# Nanobody replacements against an Acinetobacter TusA protein

The target was a sulfurtransferase TusA family protein from Acinetobacter.

Target sequence: MTDPNATFIEIDAIGKPCPMPLLMLKRAIKSAPAQQKFCLKASDPNSEIDILRYCQLQKRQCQMIKISEHELHYIIE

Starting nanobody, numbered sequentially rather than by an antibody scheme: QVQLQESGGGSVQAGGSLKLSCAASGRTSSIYNMGWFRQAPGQDREFVATIIGDSLTYYADSVKGRFTISRDNAKNTGYLQMNSLKPEDTAVYYCAASSRRGYIWINDYDYWGQGTQVTVSS

Co-folded model of the target and the binder:
Amino acid sequence: MTDPNATFIEIDAIGKPCPMPLLMLKRAIKSAPAQQKFCLKASDPNSEIDILRYCQLQKRQCQMIKISEHELHYIIE
Amino acid sequence: QVQLQESGGGSVQAGGSLKLSCAASGRTSSIYNMGWFRQAPGQDREFVATIIGDSLTYYADSVKGRFTISRDNAKNTGYLQMNSLKPEDTAVYYCAASSRRGYIWINDYDYWGQGTQVTVSS
Repeated sequence: MTDPNATFIEIDAIGKPCPMPLLMLKRAIKSAPAQQKFCLKASDPNSEIDILRYCQLQKRQCQMIKISEHELHYIIE
Repeated sequence: QVQLQESGGGSVQAGGSLKLSCAASGRTSSIYNMGWFRQAPGQDREFVATIIGDSLTYYADSVKGRFTISRDNAKNTGYLQMNSLKPEDTAVYYCAASSRRGYIWINDYDYWGQGTQVTVSS
């Protein structure tokens, strides 16, 4: 059975406080091909502003999806 | 600005299938993302699936492999094909959409439908 989410590289930052989710995202984006898409999973809502601002600076679309109170998924294209 | 209307809900036996539709009206050319959420009694609203732009899809783990999201831009309509339904899928299903604002879209979903009931009996 094919994983329908396989387009995305998953970045598992669940349980990591600021600024770790952003640092993990920066590393992943810099080491990947230009068209690579990501799913960043994070728990700390205080990371939202930093993640979205970085995506804006990198000229990438970013959709935040709240899965639960402590689990946010950022779909980055 | 944008109105969303779900349809296709109903009652099925476990293992059955349903296809939900979400018809968009109004300023539909601004819609970038469409998604589906669901809420069972006594539970928080839960993400199900989203389609970003024309074809980029993302699914919740609980529905991967069973549900397929799609859209038909000519009809301004999104779809959720639900196969291998389980009693745990029983919920009100909501269509949601977001518009593109400038170069980078960074908000949650802007528009929501009123919901359609899906009931899966064992």

All structures and binding changes here were computed predictions, not laboratory measurements.

## CDR2 and position 100 of CDR3

The first step combined T50S in CDR2 with R100Y in CDR3, and predicted affinity stood far below that of the starting nanobody. T50 had only grazed target I65, as had R100 target Q61. The variant could not be placed reliably on the target. Such light contacts did not explain the loss, and neither replacement could be blamed alone. The starting sequence remained the working design.

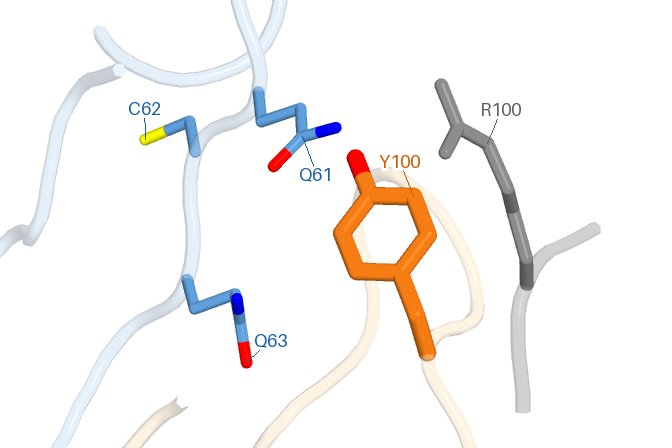
R100Y beside target Q61, C62 and Q63, with the old side chain in gray, the new one in orange and target residues in blue. Dashes in these pictures mark polar contacts in a single prediction; a bond that most other predictions lack is treated as absent in the text.

Y58H, in CDR2, greatly reduced predicted binding relative to the working design. Y58 had rested against target N5, F8, C39, I65 and I75 and formed a hydrogen bond with target H73. With histidine, no dependable pose emerged. A smaller, more polar ring probably suited this largely hydrophobic patch poorly and could not reproduce the reach of the tyrosine hydroxyl.

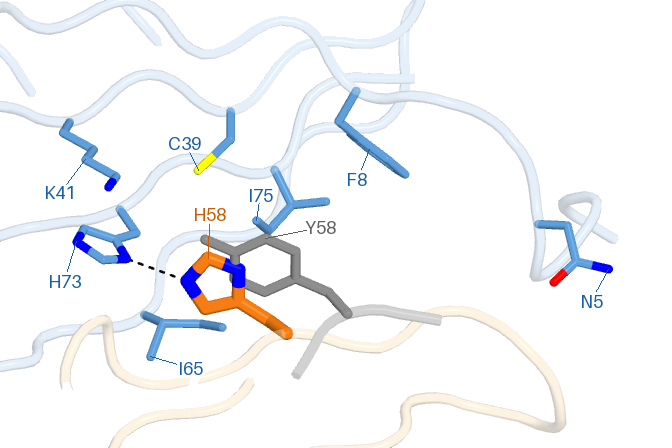
Y58H among target F8, C39, I65, H73 and I75.

For Y58F, the modelled interface was rated far worse than that of the working design. Phenylalanine kept the aromatic ring and removed only the hydroxyl, yet the binder's placement again became uncertain. This suggested that the hydrogen bond to target H73 mattered alongside the packing. Y58 stayed.

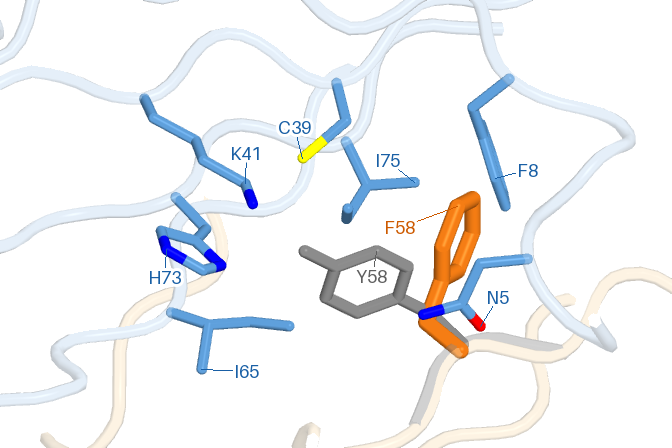
Y58F laid onto the earlier design's pose, near target F8, I65, H73 and I75.

The prediction for R100K, in CDR3, placed it about level with the working design. Lysine packed against target Q61, which arginine had only brushed. Both side chains are long and positively charged, which may explain the tolerance, but the closer contact brought no clear benefit and R100 was kept.

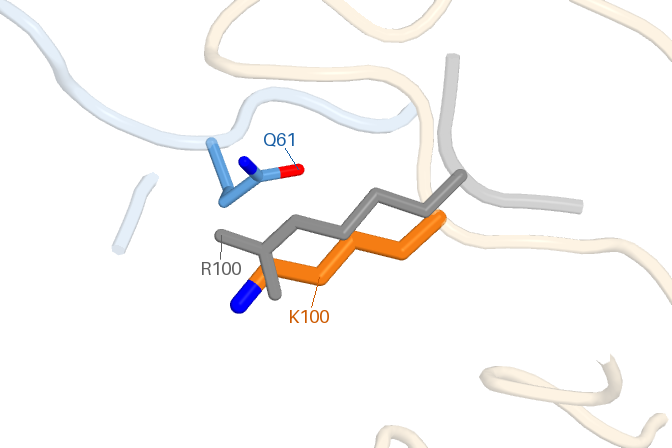
R100K next to target Q61.

After L56Y, in CDR2, predicted affinity stood below that of the working design. L56 had lain against target T7, F8, K37 and E77. The variant took a different pose, in which Y56 met target N5, C39, I65 and I75 and hydrogen-bonded to H73, largely the site that binder Y58 had occupied. That patch seemed to suit tyrosine, but the rearranged complex was less favorable and the replacement was dropped.

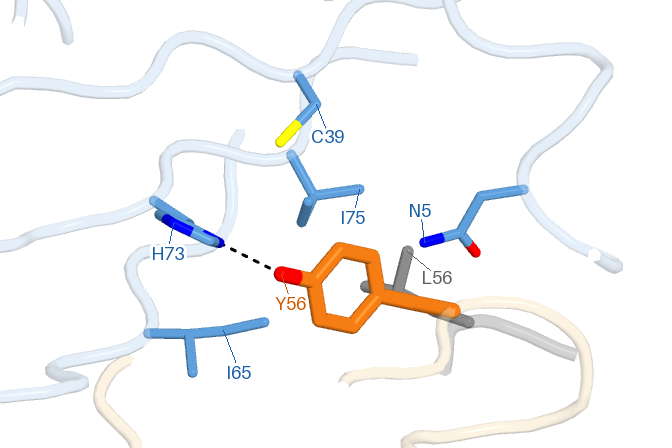
L56Y with the old binder laid onto the new pose, near target N5, C39, I65, H73 and I75.

## Contacts across the three loops

Pairing L56E in CDR2 with I106R in CDR3 sharply reduced predicted binding. L56 had packed beside target F8 and E77, and I106 against target L52, whereas the variant gave no trustworthy pose. Both replacements put charge where a hydrophobic side chain had been. Glutamate might have been repelled by target E77, but this step could not separate the two effects, and neither replacement was kept.

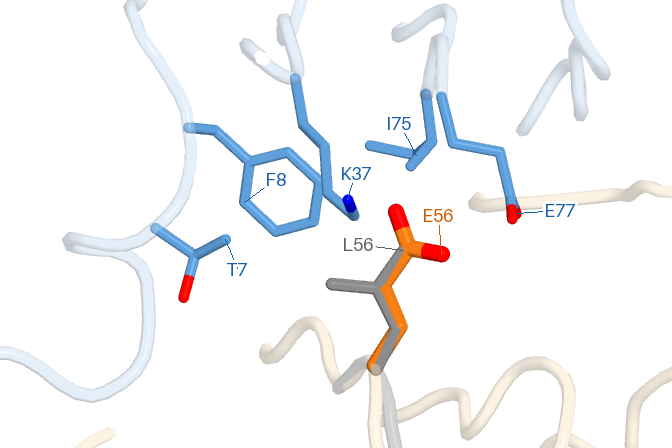
L56E laid onto the earlier design's pose, near target T7, F8, K37, I75 and E77.

With Y32L in CDR1 and I104V in CDR3, the computed interface was worse than that of the working design. Y32 had hydrogen-bonded to target E77, while L32 merely grazed target Q61. I104 had leaned on target Q56, while the shorter valine found no lasting partner. Binder K64 also exchanged its salt bridge with target D3 and its contact with P4 for packing against N5. Any of these losses could have contributed, and the pair was set aside.

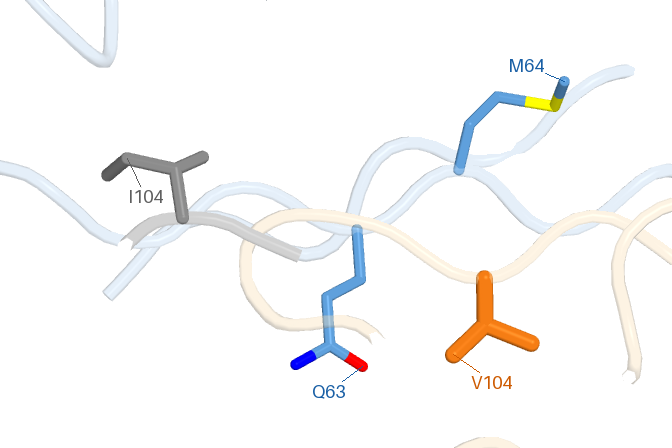
I104V with the old binder laid onto the new pose, near target Q63 and M64.

Modelling of W105D, in CDR3, placed it far below the working design. W105 had formed a backbone-to-backbone hydrogen bond with target C62, but D105 only brushed target M64. Binder Y103 moved from target K59 to L52, binder I104 moved from target Q56 to Q63, and binder D61 came near the like charge of target E71. Since aspartate has the same backbone groups, the large tryptophan side chain had probably helped position the loop. W105 stayed.

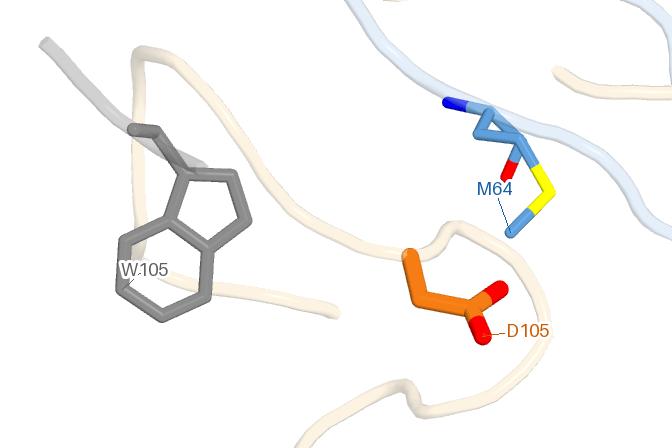
W105D with the old binder laid onto the new pose, beside target M64.

Expected affinity after Y32K, in CDR1, fell below that of the working design. Although lysine could in principle have paired with target E77, it made no steady contact, and the tyrosine's hydrogen bond was gone. Binder N33 also lost its hydrogen bond to target Q63. New contacts from binder I52 to target Q63 and binder R101 to target Q61 apparently did not compensate, and the replacement was dropped.

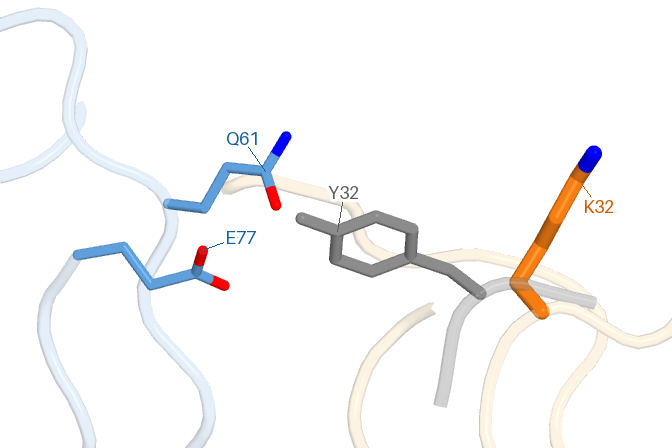
Y32K near target Q61 and E77.

The combination of I106R and Y109F, both in CDR3, did essentially nothing to predicted binding. R106 preserved the packing against target L52, plausibly through its aliphatic stem, and added a salt bridge with target E48. F109 settled against target Q63, which Y109 had only skimmed. The additional contacts gave no net gain, so the pair was not adopted. Its tolerance did hint that L56E had been the more damaging half of the earlier pair containing I106R.

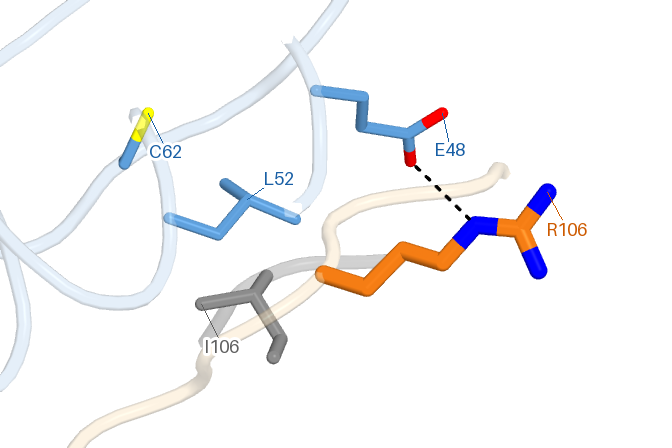
I106R near target E48, L52 and C62.

For L56R, in CDR2, the predicted interface was far worse than that of the working design. Leucine's packing against target T7, F8, K37 and E77 gave way to a complex with no reliable arrangement. The nearby target E77 was evidently not enough to make a positive charge welcome, perhaps because the site also held K37 and suited a compact nonpolar group. L56 was retained.

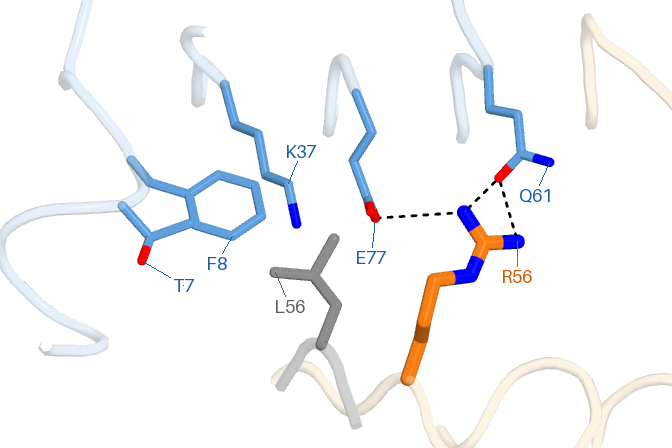
L56R among target T7, F8, K37, Q61 and E77.

The prediction for N33R in CDR1 with G102R in CDR3 placed the pair above the working design. Like N33, R33 hydrogen-bonded to target Q63, but it also packed against that residue and reached target E77 for a salt bridge. Position 102 had no steady target contact before or after, and binder Y103 left target K59. The salt bridge was a plausible contributor, though an indirect effect of replacing a flexible glycine could not be excluded. Both replacements entered the working design.

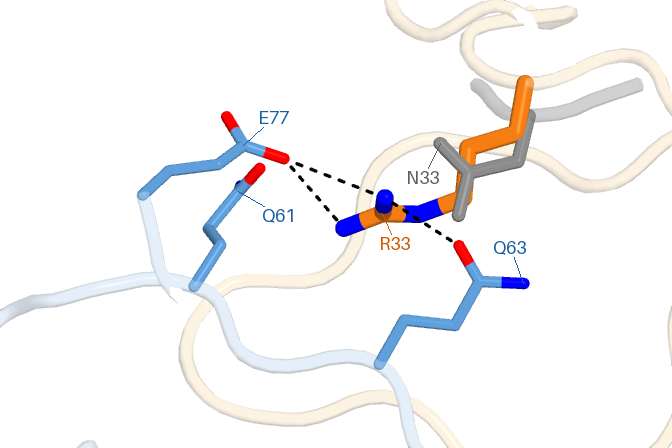
N33R near target Q61, Q63 and E77.

## CDR3 around W105

After W105Y and N107D, predicted affinity stood far below that of the new working design. W105 had made its backbone hydrogen bond with target C62 and packed against Q63. Y105 instead hydrogen-bonded to target E48 and lay against E48 and M64, while D107 lost the asparagine's contact with target M64. Despite some new packing elsewhere, binder R33 lost its salt bridge with target E77 and binder Y109 its hydrogen bond to target Q63. The loop appeared to have shifted, through either replacement or both, and neither was kept.

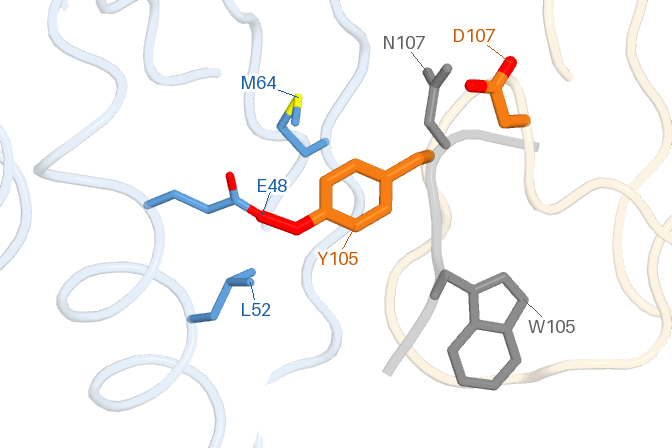
W105Y and N107D with the old binder laid onto the new pose, near target E48, L52 and M64.

I104F together with W105Y greatly reduced expected binding. In the working design, I104 had rested on target L52, with W105 against target C62 and Q63. No credible pose was found for the variant, and it was discarded. The bulkier F104 may have contributed, but every variant lacking W105 had fared much worse, suggesting that even another aromatic residue was a poor substitute.

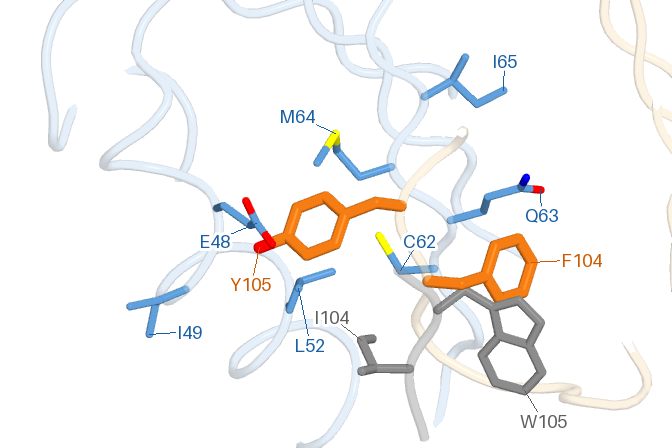
W105Y and I104F laid onto the earlier design's pose, near target E48, L52, C62, Q63 and M64.

## CDR1, position 56 and position 108

With Y32N and R33A in CDR1, the modelled interface was rated better than that of the working design. N32 made no lasting contact and A33 only grazed target Q63, so this loop gave up its bonds to target E77 and Q63. Other losses included a salt bridge between binder D61 and target K41. However, binder I52 gained packing against target Q63 and I75, and binder Y58 against target I65. Smaller CDR1 residues may have let CDR2 seat more closely, though their individual effects were unresolved. Both were carried forward.

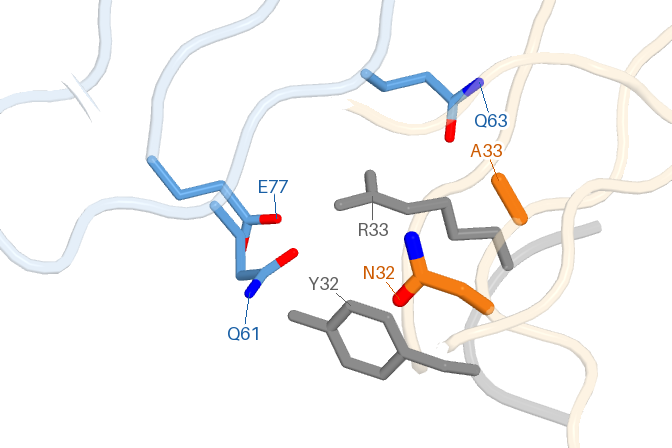
R33A and Y32N near target Q61, Q63 and E77.

Modelling of L56A in CDR2 with D108L in CDR3 put the pair far below the working design. L56 had packed against target F8, K37 and E77, and D108 against target M64, but the variant could not be positioned with confidence. Removing most of the leucine side chain was a likely cost, given the other results at position 56, although D108L was not tested alone. Neither was adopted.

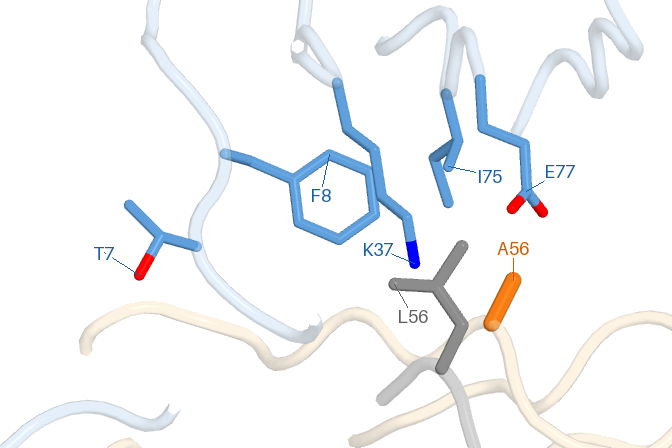
L56A among target T7, F8, K37, I75 and E77.

Predicted affinity after D108H, in CDR3, stood above that of the working design. Histidine maintained the packing against target M64 and added a hydrogen bond to target E48, while binder I106 gained contacts with target E48 and Y74. Exchanging a negative charge for a hydrogen-bond donor near a glutamate probably helped the loop settle against the target helix. The replacement was kept.

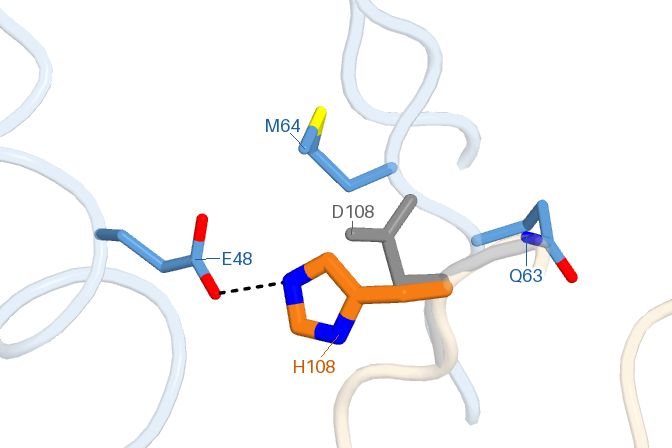
D108H near target E48, Q63 and M64.

## The whole interface

The best design overall carried Y32N, N33A, G102R and D108H relative to the start. It was predicted to bind far better than the starting nanobody, with a confidently modelled interface.

Final sequence: QVQLQESGGGSVQAGGSLKLSCAASGRTSSINAMGWFRQAPGQDREFVATIIGDSLTYYADSVKGRFTISRDNAKNTGYLQMNSLKPEDTAVYYCAASSRRRYIWINHYDYWGQGTQVTVSS

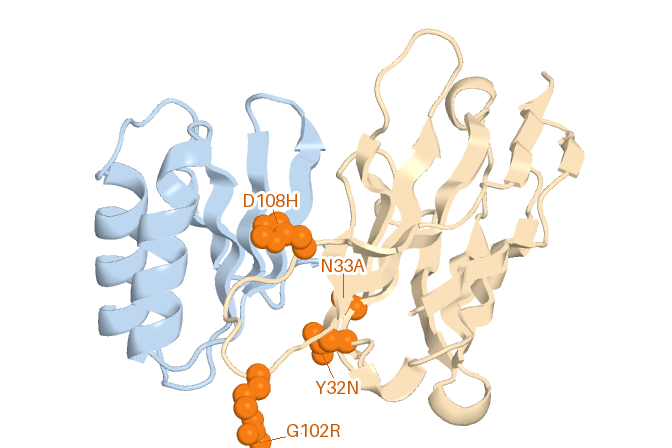
The final complex, with the target in pale blue, the binder in pale orange and side chains that differ from the start as orange spheres.

In CDR2, the predictions favored tyrosine at position 58, with its ring against target F8, C39, I65 and I75 and a hydrogen bond to H73. They also favored a medium-sized hydrophobic residue, leucine, at position 56 beside target F8, K37 and E77. Binder F47, I52, Y59 and K64 extended this surface but were never varied.

In CDR3, they favored tryptophan at position 105, which finally lay along target Q56, K59, R60 and Q61. Backbone hydrogen bonds from binder W105 and N107 held the loop to the target strand at C62 and M64. Position 106 packed against target L52, with arginine tolerated alongside Y109F. Histidine at 108, hydrogen-bonding to target E48, was the only gain traced to a single replacement. In CDR1, the smaller pair N32 and A33 was preferred even though it made little contact.

The predictions argued against removing the Y58 hydroxyl, replacing W105, or putting a charged, aromatic or very small residue at position 56. They also gave little reason to pursue salt bridges for their own sake: one to target E48 came with no net gain, and one to target E77 was lost in a step that improved predicted binding.